A tryptophan on a surface loop, with a leucine beside it, marks this site on Hsp90, a molecular chaperone, here from an unclassified Chloroflexota bacterium. The sequence may cover just one domain.

Target: MIRQMLYSGPSRAVLHEAYAKMGRIDEHAPIRTRSEIDIDAPIERVWEQLIDLPAWPTIDPSFRRVRLGASLAVDAHFSFVLNNFPIRARIAVFEPGRELTWTGVSLWFKAVDQHRLEPGIGGGTHYTVAESLAGILAPLFINSAQLKAQHDRWQAAFKRIVENSG

Starting binder: DSAIAEAGYREILEKLKGIVSPDEAAELLAAQLDDFEREADDDDDDDDASREQIESFLRVLDPEQREAVERARERLRSQ

Predicted structure:
């Protein structure tokens, strides 16, 4: 426990430029997750919902106060509150219909949040979320199983919204 | 929103209390704040937001905790 609490990971700049932009999460982080779900909707529809960040709180109320500073693009900034943690985010990958990835920082941790879409069965979409989360005290907030449960709940709610919208 | 963040801060402090001594907690907290403070300058977003987050956390501490954390932070800065 205490040894895992001493890991702070790469600097923000290295995490952003050498990991997130390069399609990688921090594989040495004590907290890492991967969750996936199949959505019965075309990729274009799923992508449209995914990038509508201001709507995320209506999908999952753990998200609040989403603030976009500019149009979504590589290196654009946005912010939000998640589970009582204010997070400042910077987009690392923005590939329409394929990937939305950002690095996020709070007082307690640094994260890579990777959202990927691929063609699924029957004209549907396969949606994968991967995250690494590092910080000296991060294990006090959450472990990998808890983080995965949050992502699984997010993806289930997201799926319901996308499939019922149209 | 600061009230919501403060609830999270108190949960962290309570968990630390069960794992390490008060002095060890102050050292870990100071190390985390120092790490956060240094990396705030790597972002294009300003130092004001980072300073406010740190102050918001420090306001949650009781006076003894705050004193211990402040002393630990000073030791780190002088190294």
């Amino acid at each position: 426990m205490i040894r895992q609490m001493l890991y702070s990971g790469p600097s923000r700049a290295v995490l952003h430029e050498a990991y997130a932009k390069m399609g990688r999460i921090d594989e040495h982080a004590p907290i890492r997750t991967r969750s996936e779900i199949d959505i019965d909707a075309p990729i274009e529809r799923v992508w449209e919902q995914l990038i509508d960040l201001p709507a995320w709180p209506t999908i999952d109320p753990s998200f609040r106060r989403v603030r976009l500073g500019a149009s979504l693009a590589v290196d654009a900034h946005f912010s939000f509150v998640l589970n009582n943690f204010p997070i400042r985010a910077r987009i690392a990958v923005f590939e329409p219909g394929r990937e939305l990835t950002w690095t996020g920082v709070s007082l307690w941790f640094k994260a890579v949040d990777q959202h990927r879409l691929e063609p699924g069965i029957g004209g549907g979409t396969h949606y994968t979320v991967a995250e690494s989360l590092a910080g000296i005290l991060a294990p006090l907030f959450i472990n990998s199983a808890q983080l995965k449960a949050q992502h699984d709940r997010w993806q289930a709610a997201f799926k319901r919204i996308v499939e019922n919208s149209g | 929103d600061s009230a919501i963040a403060e609830a999270g801060y108190r949960e962290i402090l309570e968990k630390l209390k069960g794992i390490v001594s008060p002095d060890e907690a102050a050292e870990l907290l100071a190390a985390q704040l120092d790490d956060f403070e240094r990396e705030a300058d790597d972002d294009d977003d300003d130092d004001d937001a980072s300073r406010e987050q740190i102050e918001s956390f420090l306001r949650v501490l009781d006076p003894e905790q705050r004193e211990a954390v402040e002393r630990a932070r000073e030791r780190l800065r002088s190294q």

Every structure and binding effect described here is a computational prediction, not a measurement. The tryptophan is the target's Trp108, and its neighbour is Leu107. Each trial mutates the template, the best design so far, beginning with this helical 79-residue minibinder. Mutated residues are the binder's, and the residues they contact are the target's.

## Trial 1

Problem: In the template, Tyr9 rests against Leu107 and Trp108, Leu16 against Leu140, and Phe36 against Ser106 and Leu107, while Asp45 hydrogen-bonds to His77. True or false: Y9R/L16R/F36Q/D45S is predicted to favor binding.

Solution: False; it is predicted to disfavor binding strongly. No reliable pose emerges. Placing charged and polar groups against a greasy surface is the likely cost.

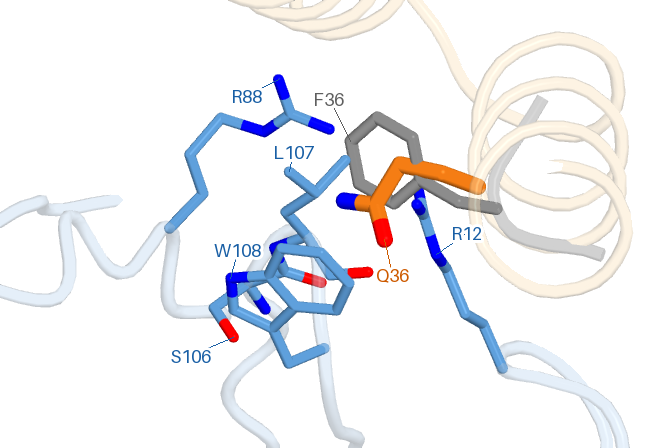
F36Q laid onto the template's pose near Ser106 and Leu107, with the old side chain gray, the new one orange and target residues blue. Here and below, any dashes link polar atoms that lie close in one sampled model; the description keeps to bonds found in a majority of the models.

## Trial 2

Problem: Gly8 has no steady partner, and Ala49 grazes Arg88. Glu39 touches Ser11, hydrogen-bonds with the Arg12 backbone and forms a salt bridge with Lys110. Predict which way G8S/E39D/A49W shifts affinity.

Solution: Neither way; predicted affinity is about unchanged. Asp39 keeps the polar bonds, Ser8 meets Phe85, and Trp49 covers Pro86, Ile87, Arg88 and Val105. The binder's Ser50 loses its hydrogen bond to Arg88, so gains and losses may cancel.

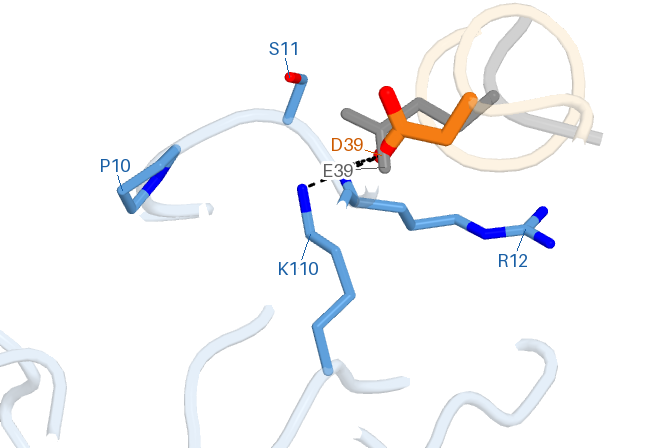
E39D beside the target's Ser11, Arg12 and Lys110.

## Trial 3

Problem: Ile12 contacts Trp108 and Phe141, and Leu33 contacts Leu107. Gln32 lies against Trp108 and Leu137, hydrogen-bonding to the backbones of Leu107 and Ile136. Would I12L/Q32N/L33V make the binder better?

Solution: Probably not; it looks worse. Leu12 adds Leu137 and Leu140, but Asn32 loses the Ile136 bond and Val33 scarcely reaches Leu107. The shorter side chains may loosen the second helix's hold.

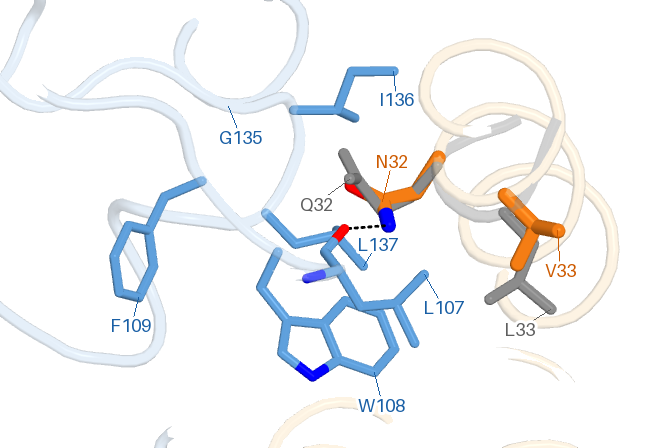
Q32N/L33V near the target's Leu107, Trp108 and Ile136.

## Trial 4

Problem: Glu39 engages Ser11, Arg12 and Lys110, Ala40 brushes Arg12, and Ser50 hydrogen-bonds to Arg88. Is E39D/A40W/S50E predicted to strengthen or weaken binding?

Solution: It is predicted to strengthen it, and becomes the template. Asp39 adds a salt bridge with Arg12, Glu50 pairs with Arg12 and Arg88, and Trp40 only brushes Arg12. Matching acids to this basic patch plausibly helps, though no mutation is isolated.

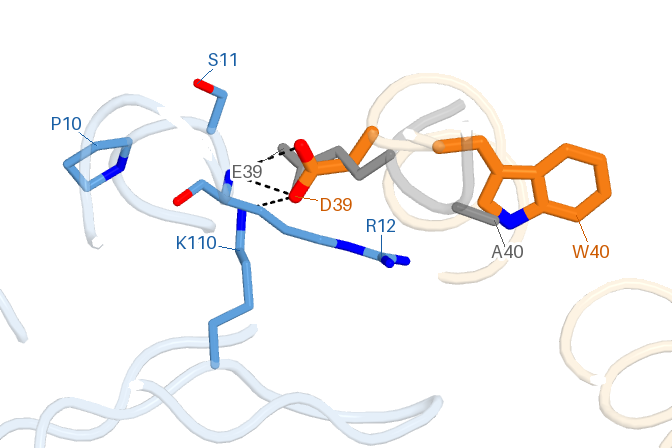
E39D/A40W near the target's Arg12 and Lys110.

## Trial 5

Problem: Ile4 lies against Arg64, Arg65 and Asn84, while Trp40 skims Arg12 and Asp46 skims Arg88. Claim: I4G/W40A/D46S and the template are predicted to bind about equally. True or false?

Solution: False; the variant is predicted to bind worse. Ser46 hydrogen-bonds to Arg88 and Ala40 still skims Arg12, but Gly4 keeps only a faint touch on Asn84. Glycine removes packing and tends to destabilize helices, making it a reasonable suspect.

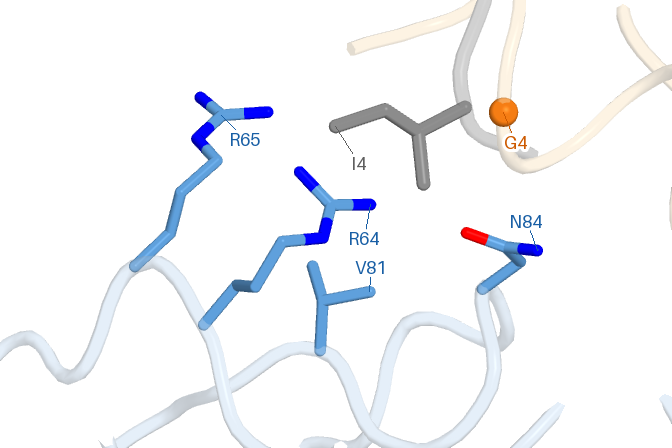
I4G beside the target's Arg64, Arg65 and Asn84.

## Trial 6

Problem: Lys15 grazes Leu140, Leu33 contacts Leu107, and Asp39 pairs with Arg12 and Lys110. True or false: K15V/L33Y/D39N is predicted to favor binding.

Solution: False; predicted binding is far worse, and the complex cannot be placed with confidence. Neutral asparagine cannot form salt bridges, and tyrosine may crowd Leu107, but without a pose both explanations are tentative.

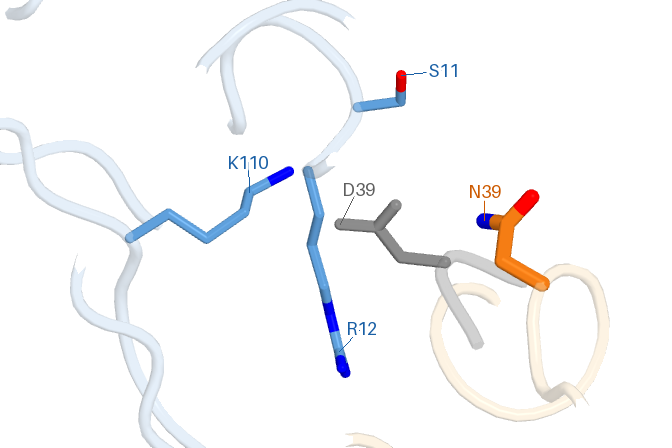
D39N laid onto the template's pose near the target's Arg12 and Lys110.

## Trial 7

Problem: Ala5 touches Pro86, and Ile12 touches Phe85, Trp108 and Phe141. Gln32 bonds to the Leu107 and Ile136 backbones, and Asp44 has no steady partner. Predict which way A5R/I12V/Q32E/D44E shifts affinity.

Solution: Downward; affinity likely drops sharply. The pose shifts, with Arg5 on Phe85, Val12 on Leu137 and Phe141, and Glu44 unengaged. Glu32 trades its backbone bonds for the target's Ser8 and Arg12. Unlike glutamine, glutamate cannot donate a side-chain hydrogen bond, which may explain the move.

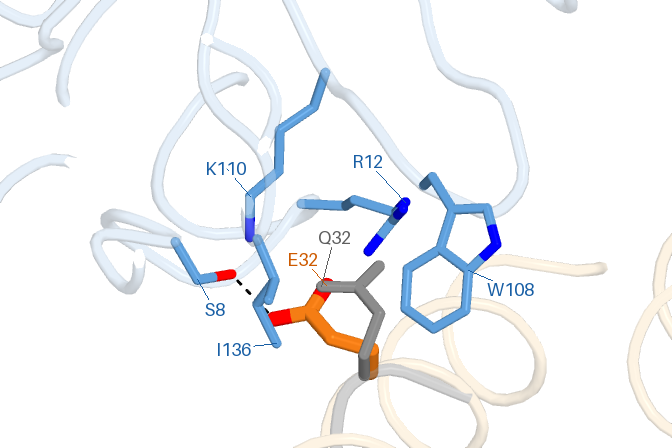
Q32E near the target's Ser8, Arg12 and Ile136, with the old binder laid onto the new pose.

## Trial 8

Problem: Leu16 meets Leu140, Phe36 meets Ser106 and Leu107, Asp46 grazes Arg88, and Phe57 meets Leu107 and Trp108. Would L16W/F36L/D46E/F57W make the binder better?

Solution: Probably not; it looks far worse, with no dependable pose. The hydrophobic positions stay hydrophobic, so shape may matter: the tryptophans could crowd the interface while Leu36 underfills it.

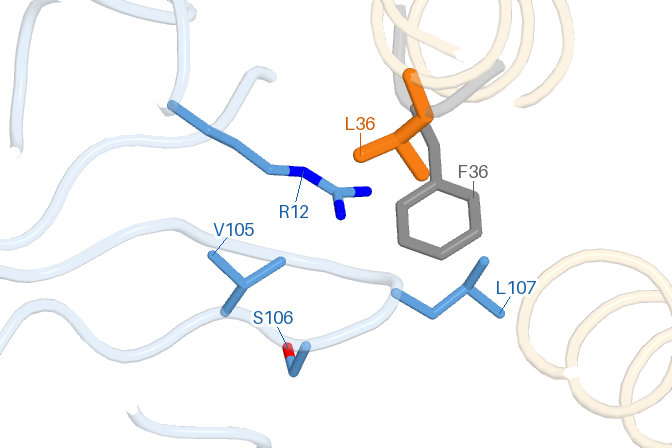
F36L laid onto the template's pose beside the target's Ser106 and Leu107.

## Trial 9

Problem: Glu11 has no steady partner, Ile12 contacts Phe85, Trp108 and Phe141, and Phe57 contacts Leu107 and Trp108. Is E11Q/I12T/F57L predicted to strengthen or weaken binding?

Solution: It is predicted to weaken it. Gln11 stays unengaged and Leu57 keeps both partners, but Thr12 loses Phe85. A hydroxyl probably suits this aromatic cluster poorly.

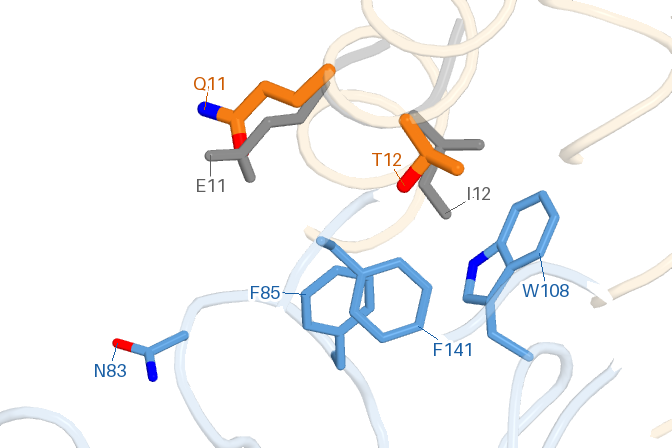
I12T/E11Q near the target's Phe85, Trp108 and Phe141.

## Trial 10

Problem: Leu28 rests on Leu137, Ala31 brushes Ile136, Phe36 lies against Ser106 and Leu107, and Asp39 pairs with Arg12 and Lys110. Claim: L28W/A31Y/F36M/D39S and the template are predicted to bind about equally. True or false?

Solution: False; the variant is predicted to bind far worse. Trp28 moves to Leu6 and Ile136, Met36 touches Arg12 and Leu107, and neither Tyr31 nor Ser39 holds a contact. The binder's Gln32 also loses its Leu107 bond. Giving up both the ring at 36 and the acid at 39 may unseat the second helix.

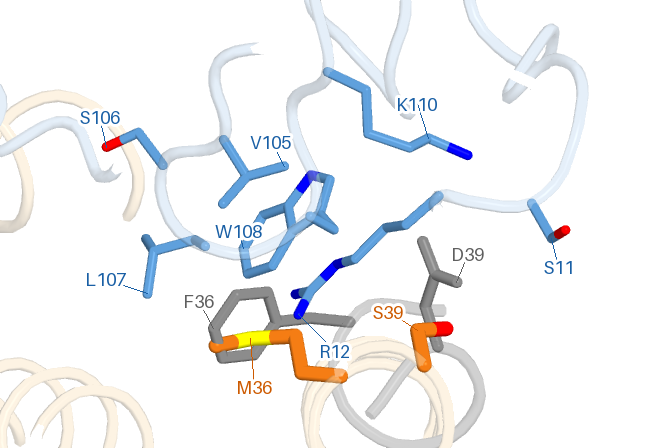
F36M/D39S near the target's Arg12, Leu107 and Lys110.

## Trial 11

Problem: Ile4 contacts Arg64, Arg65 and Asn84, Gln32 bonds to the Leu107 and Ile136 backbones, and Asp46 skims Arg88. True or false: I4E/Q32Y/D46A is predicted to favor binding.

Solution: False; it is predicted to disfavor binding strongly. Glu4 pairs with Arg64 but loses its packing, and Ala46 makes only glancing contacts. Tyr32 keeps the Leu107 bond but loses the Ile136 bond and the Trp108 contact. Its bulk may displace the first helix, which loses touch with Phe85 and Pro86.

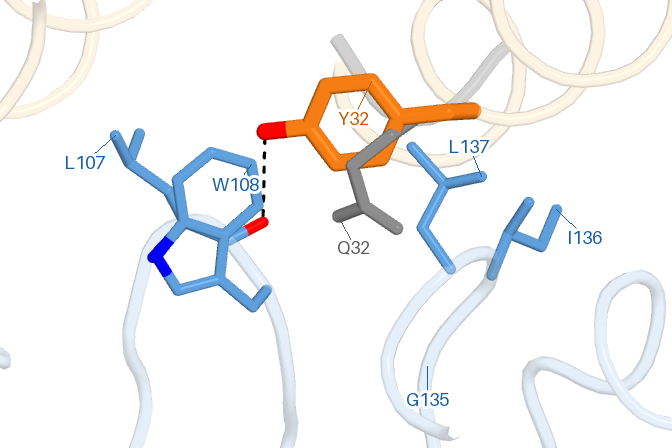
Q32Y among the target's Leu107, Trp108 and Ile136.

## Trial 12

Problem: Asp44 has no steady partner, Asp46 grazes Arg88, and Phe57 contacts Leu107 and Trp108. Predict which way D44A/D46N/F57L shifts affinity.

Solution: Downward; affinity likely drops a long way. The pose shifts, Ala44 and Asn46 hold no contacts, and Leu57 retains only Leu107. The old contacts hardly explain so large a loss, though removing acids may weaken longer-range attraction to the target's arginines.

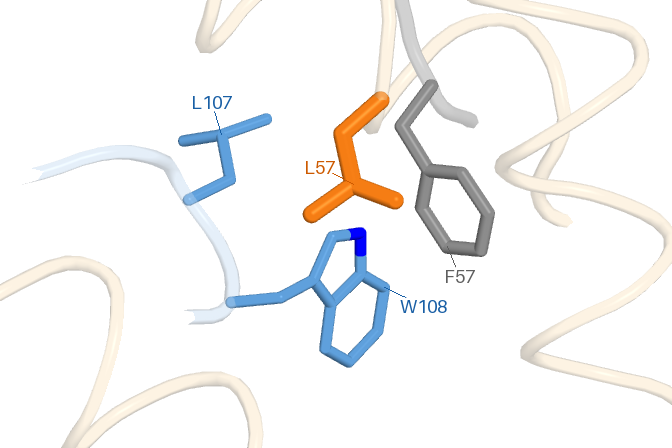
F57L beside the target's Leu107 and Trp108.

## Trial 13

Problem: Tyr9 lies against Leu107 and Trp108, Leu28 against Leu137, and Glu50 pairs with Arg12 and Arg88. Would Y9R/L28A/E50K make the binder better?

Solution: Probably not; it looks far worse. Arg9 bonds to the Asn84 backbone and keeps Trp108 but leaves Leu107. Ala28 only brushes Ile136, and Lys50 finds no partner. Lost hydrophobic cover and a positive charge near arginines could both contribute.

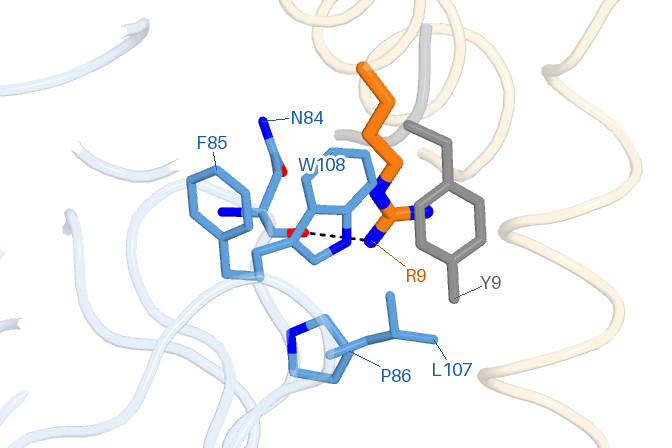
Y9R near the target's Asn84, Leu107 and Trp108.

## Trial 14

Problem: Asp35 hydrogen-bonds to the target's Ser8, Ala49 has no steady partner, and Phe57 contacts Leu107 and Trp108. Is D35H/A49W/F57L predicted to strengthen or weaken binding?

Solution: It is predicted to strengthen it, and becomes the template. His35 nestles against the target's Ser8 and Ile136, Trp49 spreads over Pro86, Ile87, Arg88 and Val105, and Leu57 keeps both partners. The added packing may outweigh lost salt bridges to Arg12 and the loss of the binder Gln32's bond to Ile136. Yet A49W brought no net gain in trial 2, and F57L appeared in weaker variants, so the credit belongs to the combination.

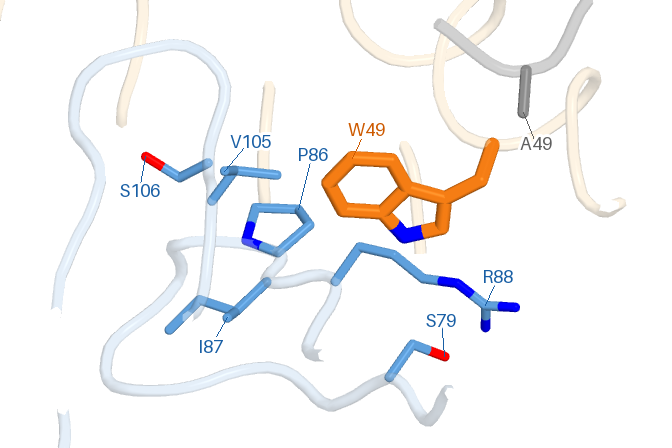
A49W over the target's Pro86, Ile87, Arg88 and Val105.

## Trial 15

Problem: Ser2 and Ser21 have no steady partners, and Ala5 touches Pro86. Claim: S2R/A5M/S21P and the template are predicted to bind about equally. True or false?

Solution: True, about equally, and the template stays. Met5 still touches Pro86, while Arg2 and Pro21 remain unengaged, consistent with an essentially unchanged interface.

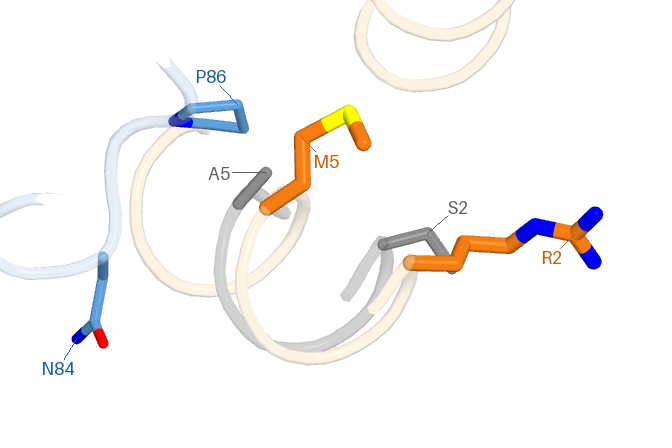
A5M/S2R near the target's Asn84 and Pro86.

## Trial 16

Problem: Gly8, Ser21 and Ser78 have no steady partners, and Ile12 contacts Phe85, Trp108 and Phe141. True or false: G8S/I12V/S21P/S78R is predicted to favor binding.

Solution: True, and the variant becomes the template. The binder's Ser8 hydrogen-bonds to the Asn84 backbone and touches Phe85. Val12 keeps its aromatic partners, while Pro21 and Arg78 stay off the interface. The new hydrogen bond, absent when G8S appeared in trial 2, may help, though it is not tested alone.

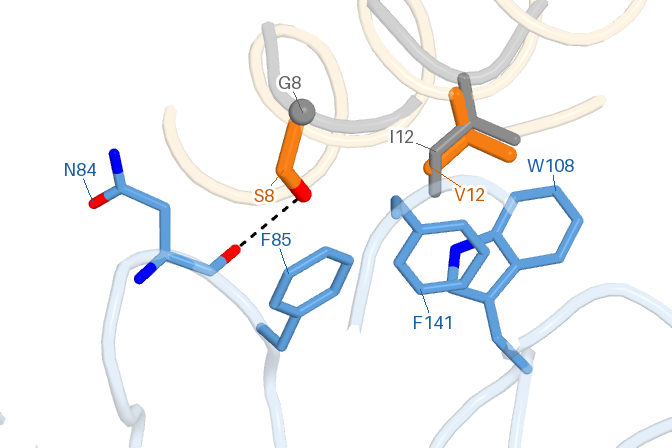
I12V/G8S beside the target's Asn84, Phe85, Trp108 and Phe141.

## What the target wants

The best design carries the mutations of trials 4, 14 and 16 and is predicted to bind far better than the start.

Final binder: DSAIAEASYREVLEKLKGIVPPDEAAELLAAQLDHFERDWDDDDDDDDWEREQIESLLRVLDPEQREAVERARERLRRQ

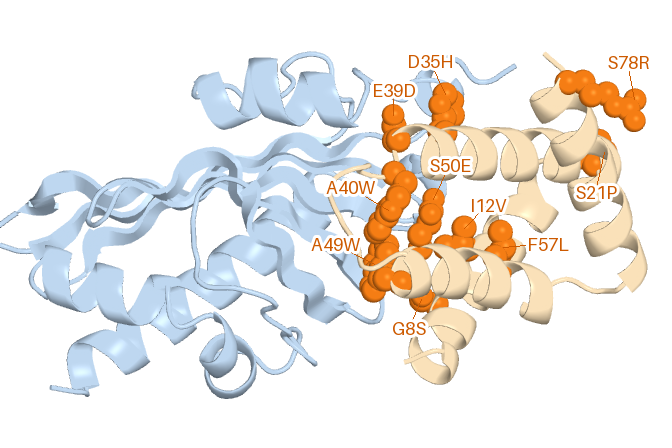
The final complex, with the target pale blue, the binder pale orange and side chains that differ from the start as orange spheres.

The predictions favor a fitted hydrophobic cover for the target's Leu107 and Trp108, supplied by the binder's Tyr9, Leu29, Leu33, Phe36 and Leu57. Binder position 12 suits valine or isoleucine among the aromatic rings, and leucines at 16 and 28 extend the cover to the target's Leu137 and Leu140. The binder's Gln32 bonds to the target's Leu107 backbone, and every variant replacing it fares worse.

Around this core, the predictions favor acids facing the target's Arg12, Arg88, Arg90 and Lys110, especially at binder position 39 and in the following loop. The binder's Ile4, Ser8, His35 and Trp49 add contacts at the rim.

Because mutations come in groups, the cautions are inferences: avoid charged or much bulkier residues in the hydrophobic core, stripping away position 4's packing, and neutralizing or reversing the acids near the target's basic patch.